Swapping side chains on a RecO minibinder

The target was the DNA repair protein RecO from Cyanophyceae, possibly a single domain of it: MAATYKTTGINLRAMAMGESDRLMTILTVEQGLIRVVAPGAKKMKSSLRGRMELFVINDLLIVSGKGLDRVIQADTVHSFPKLSRSLVKLAASQYLAELAIAMTTNGHEEAALYQILIHHC

The site combined a largely nonpolar helical face with neighboring strands and a loop. Work began from an 88-residue minibinder with three helices: SARRDAVRAIKKFFRKLEKAKDIALNTDDEDAYEDAIEDAFDAAKDALRALWRYVGGEEDDEDDEILVEFFATNIMNQVKKKIAKMKQ

All structures and binding outcomes here were computed, and none was measured in an experiment. Each mutant was made from, and compared with, the parent sequence, meaning the best design up to that point.

1. L17F enlarged a leucine in the binder's first helix that rested on target Ala100. The mutant was predicted to bind more weakly. It could not be placed reliably, so crowding by the ring was only a possible explanation.

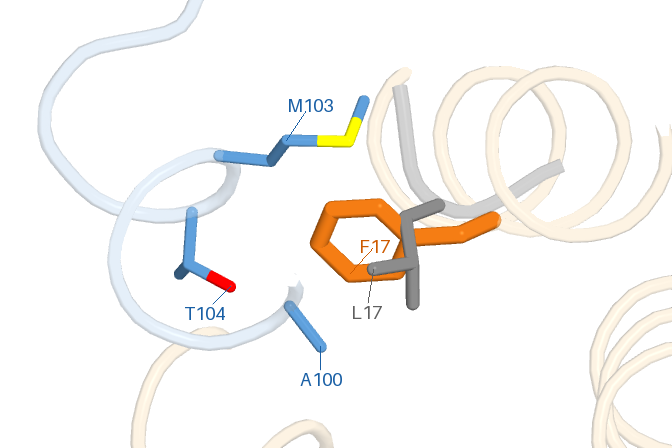
L17F near Ala100, Met103 and Thr104, with the old side chain gray, the new one orange and target residues blue. Throughout, dashed lines are the polar contacts of just the one model drawn; the text goes by what most predictions agree on, which may be fewer bonds.

2. K21A shortened a lysine that lay against target Thr104 and hydrogen-bonded to its backbone. This swap was predicted to diminish binding. Alanine kept no lasting contact, probably for lack of reach, and distant links to target Lys82 and Arg85 also disappeared.

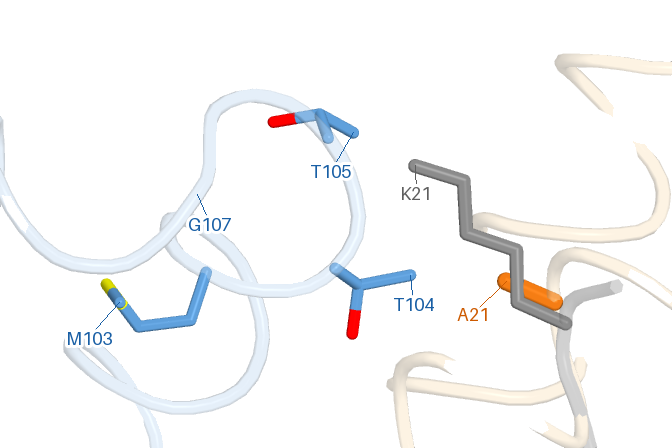
K21A beside target Met103, Thr104 and Thr105.

3. F70I removed a ring in the binder's third helix that covered target Thr8, Gly9, Ile10, Leu27, Thr28, Val29 and Ile57. The mutant scored below the parent sequence. Isoleucine held on to none of them, suggesting that this patch of strands needed a broad, flat partner.

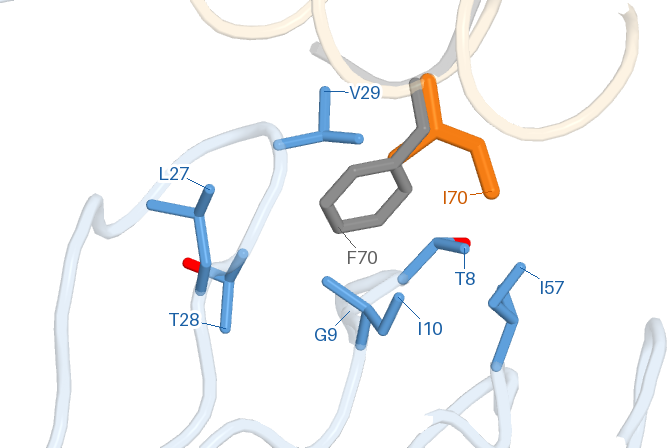
F70I with target Thr8, Ile10, Leu27, Val29 and Ile57.

4. K11Y, Y54F, I66G and F70W changed residues that touched, respectively, target Tyr114, Cys121, His78 and the strand patch. Together they were predicted to destabilize the complex. No dependable pose emerged, and the cost could not be assigned to any one swap.

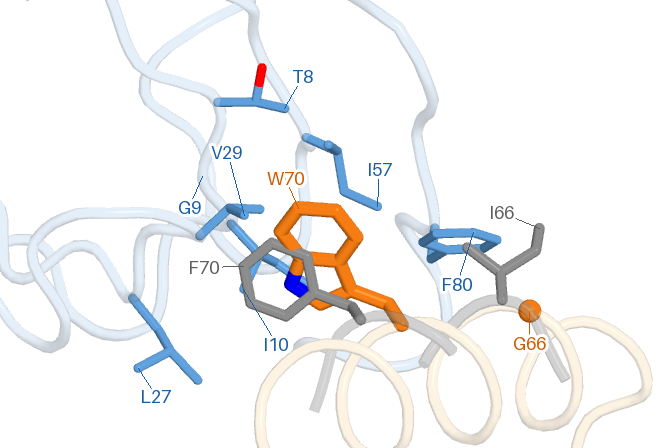
F70W and I66G near target Ile10, Leu27, Ile57 and Phe80.

5. L17F, facing target Ala100, was paired with Y54F, at a tyrosine hydrogen-bonded to the backbone of target Cys121. The pair was predicted to bind far more weakly. Its placement was uncertain, but the larger drop than with L17F alone hinted that the tyrosine hydroxyl mattered in this setting.

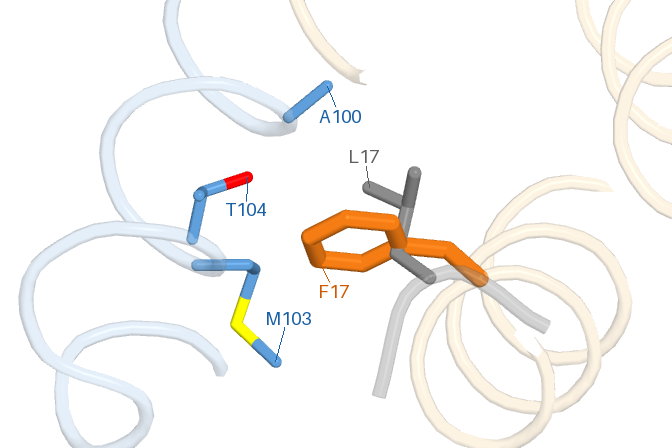
L17F facing target Ala100, Met103 and Thr104.

6. E18R changed a glutamate that grazed target Met103, while I66A, F70I and F71L trimmed residues lying on target His78, the strand patch, and Leu27, Leu90 and Ser93, respectively. The combination scored below the parent sequence. Arginine reached target Met103 and the Gly107 backbone, but the trimmed residues lost nearly all contact, which likely outweighed that gain.

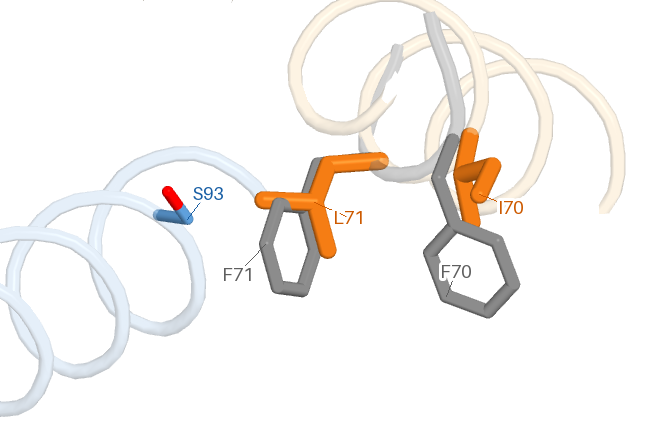
F70I and F71L near target Ser93, with the old binder laid onto the new pose.

7. N74Q lengthened a third-helix asparagine that touched target Leu27 and hydrogen-bonded to the Thr28 backbone. The mutant was predicted to bind more tightly and became the parent sequence. Glutamine lay against target Leu27 and Val29 and bonded to Gln94 instead. Its extra reach may have helped bridge strand and helix, although links to target Lys82, Arg85 and Thr105 were lost elsewhere.

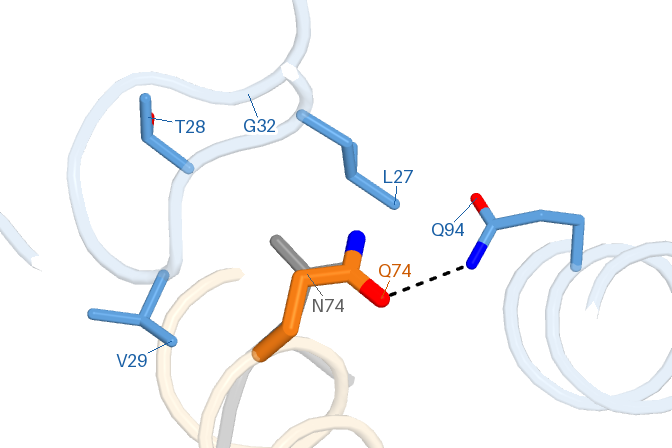
N74Q among target Leu27, Thr28, Val29 and Gln94.

8. F14L, K21V, W52F and V68A came together. Binder Phe14 touched target Leu99, Met103 and Leu113, the lysine and tryptophan bonded to the backbones of target Thr104 and Lys89, and the valine had no regular partner. The set was predicted to boost binding, and all four swaps were kept. The new leucine exchanged target Leu113 for Gln115, positions 21 and 52 kept their packing without the hydrogen bonds, and binder Arg3 and Val7 gained target His119. Smaller side chains may have seated better, but none could be credited alone.

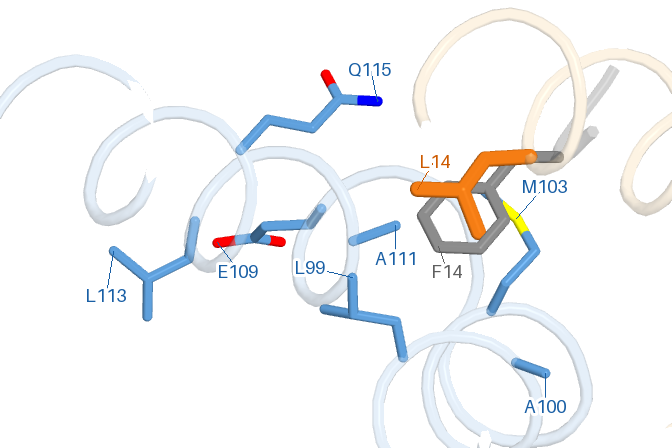
F14L with target Leu99, Met103, Leu113 and Gln115.

9. K11F replaced a lysine now touching target Gln115 and His119. It came with V21K, at target Thr104, A47E, at the edge of Leu96, and M86V, at Thr104 and Thr105. The mutant was predicted to bind more weakly. The binder shifted, with its Phe11 on target Leu113 and Leu117 and its Lys21 salt-bridged to target Glu109, while positions 47 and 86 came away. A charge beside nonpolar target Leu96 was one possible cause.

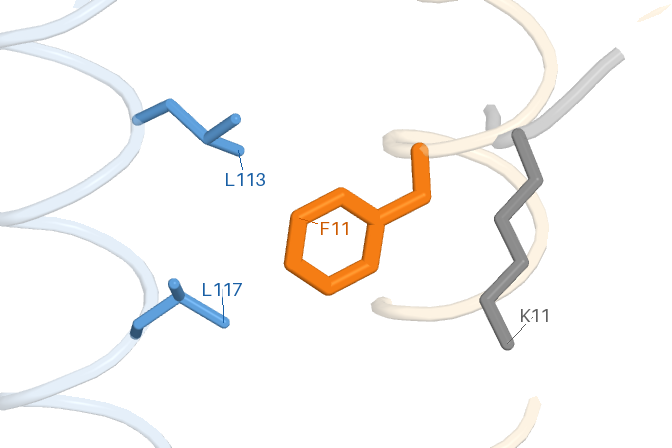
K11F by target Leu113 and Leu117, with the old binder superimposed on the new pose.

10. R3N replaced an arginine bonded to the backbone of target Ile118 and His119, and D63G removed an aspartate that bonded to target His78 and touched Phe80. The swaps were predicted to stabilize the complex, and both were carried forward. Asparagine found no lasting partner and glycine only brushed the target, so the contacts did not explain the gain.

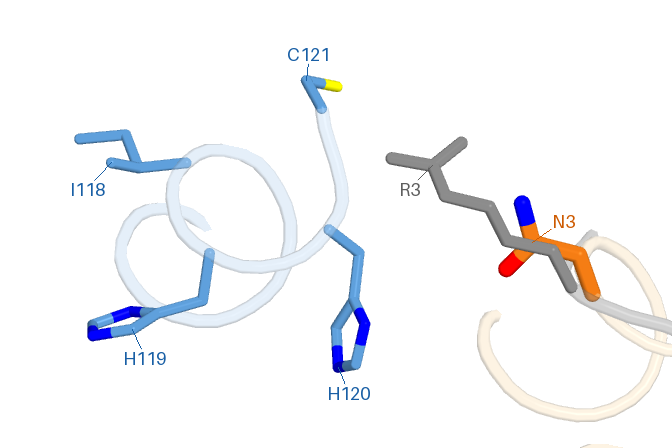
R3N near target Ile118, His119, His120 and Cys121.

11. K11F changed a lysine by now without a consistent contact, and V21N changed the valine on target Thr104. This mutant scored far below the parent sequence. It had no trustworthy pose, though asparagine's polarity and poor fit to helices might have contributed.

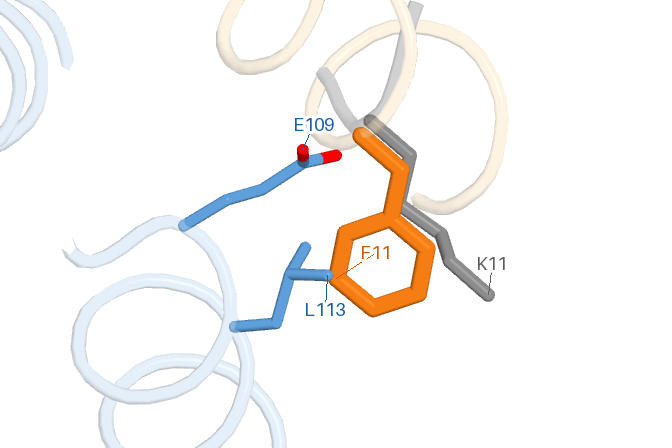
K11F near target Glu109 and Leu113, with the mutant laid onto the earlier pose.

12. E59D shortened a binder loop glutamate that no longer engaged the target. Predicted binding was essentially unchanged, and the swap was not kept. Aspartate merely grazed target Arg85, as might be expected of a peripheral position retaining its charge.

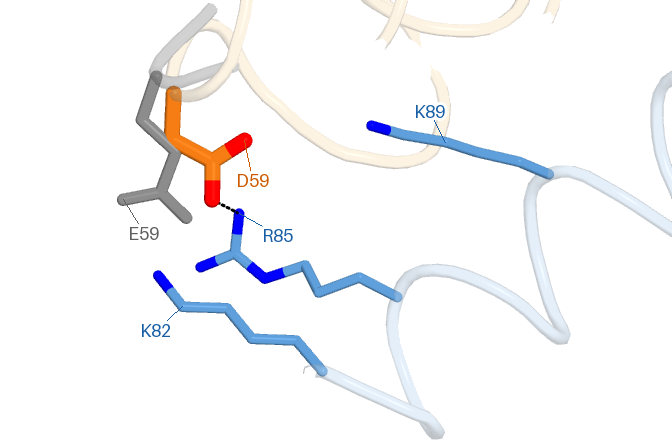
E59D beside target Lys82, Arg85 and Lys89.

13. L14F and G63D reversed earlier swaps, at a leucine on target Leu99 and Met103 and a glycine skimming His78 and Phe80. R15K and E59D altered unengaged positions. Together they were predicted to diminish binding sharply. Phenylalanine added target Leu96 and Gln115, and binder Asp63 regained its hydrogen bond, but binder Phe71 lost target Leu27. The added contacts may have disturbed the fit elsewhere.

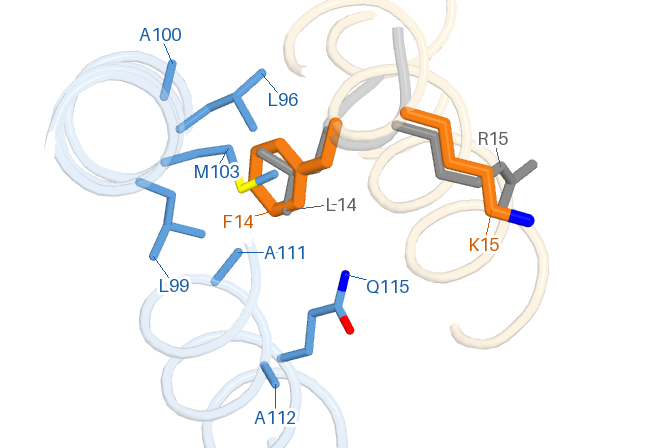
L14F and R15K with target Leu96, Leu99, Met103 and Gln115.

14. K11I, at the unengaged lysine, joined L17I, at target Ala100 and Met103, F52P, at Lys89, and N77V, at an asparagine bonded to target Glu30 and the Val29 backbone. The set was predicted to destabilize the complex greatly. No clear pose resulted. Proline could have disrupted the second helix, and valine's side chain cannot hydrogen-bond, but neither effect was isolated.

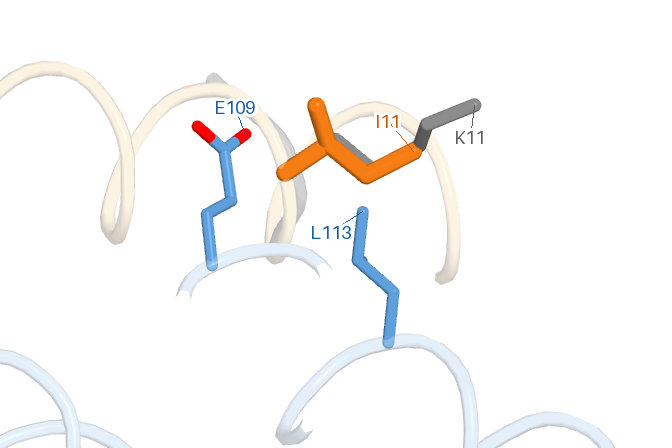
K11I near target Glu109 and Leu113, with the mutant superimposed on the earlier pose.

15. E59D, in the free loop, accompanied K81I, at a lysine bonded to the backbone of target Glu30. The mutant was predicted to bind much more weakly. Its position was unresolved, but since E59D alone had been neutral, losing the lysine was the likelier cause.

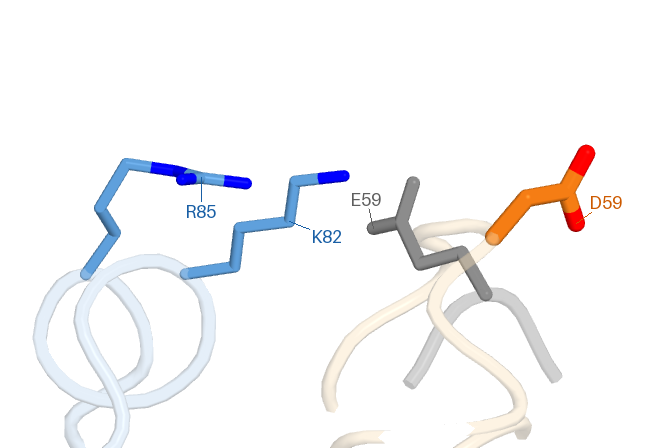
E59D with target Lys82 and Arg85.

16. R15M replaced an arginine with no regular partner, and A44Y enlarged a second-helix alanine that just reached target Leu96. The result scored well below the parent sequence. The binder sat differently, with methionine on target Phe80 and tyrosine brushing Gln94, Tyr95 and Glu98. Perhaps the earlier arrangement had no room for the ring.

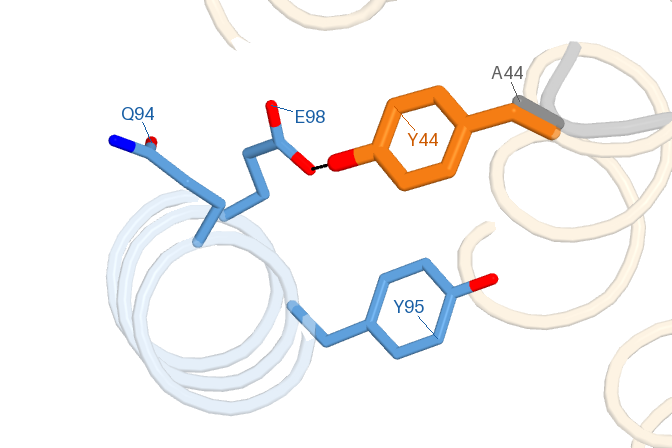
A44Y near target Gln94, Tyr95 and Glu98, with the old binder laid onto the new pose.

The best design was mutant 10, carrying R3N, F14L, K21V, W52F, D63G, V68A and N74Q. It had a confidently modelled interface and was predicted to bind far more tightly than the starting design: SANRDAVRAIKKFLRKLEKAVDIALNTDDEDAYEDAIEDAFDAAKDALRALFRYVGGEEDDEGDEILAEFFATQIMNQVKKKIAKMKQ

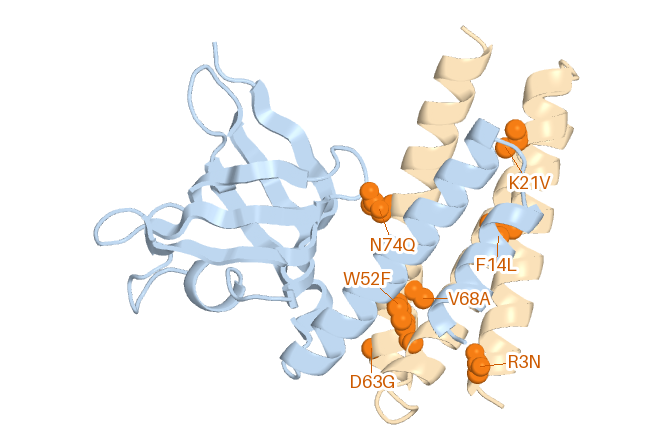
The final complex, with the target pale blue, the binder pale orange and side chains that differ from the start as orange spheres.

On the target's helical face, from Leu96 to Thr104, the predictions favored moderately sized nonpolar side chains, namely binder Leu14, Leu17 and Val21, alongside the untested Ile10, Phe13, Leu48 and Ile75. Positions 14 and 21 were improved only within a group of swaps. Over the strands they favored phenylalanine at binder position 70, with Phe71 beside it and glutamine at 74. Binder Asn77 and Lys81 supplied hydrogen bonds to the target's Val29–Glu30 loop, while binder Phe52 and Asp64 met target Lys89 with packing and a salt bridge.

The predictions disfavored a ring at binder position 17, alanine at 21, isoleucine at 70 and probably isoleucine at 81. Less certainly, they argued against bulk or charge at positions 44 and 47, and proline at 52. Overall fit appeared to count for more than simply adding contacts.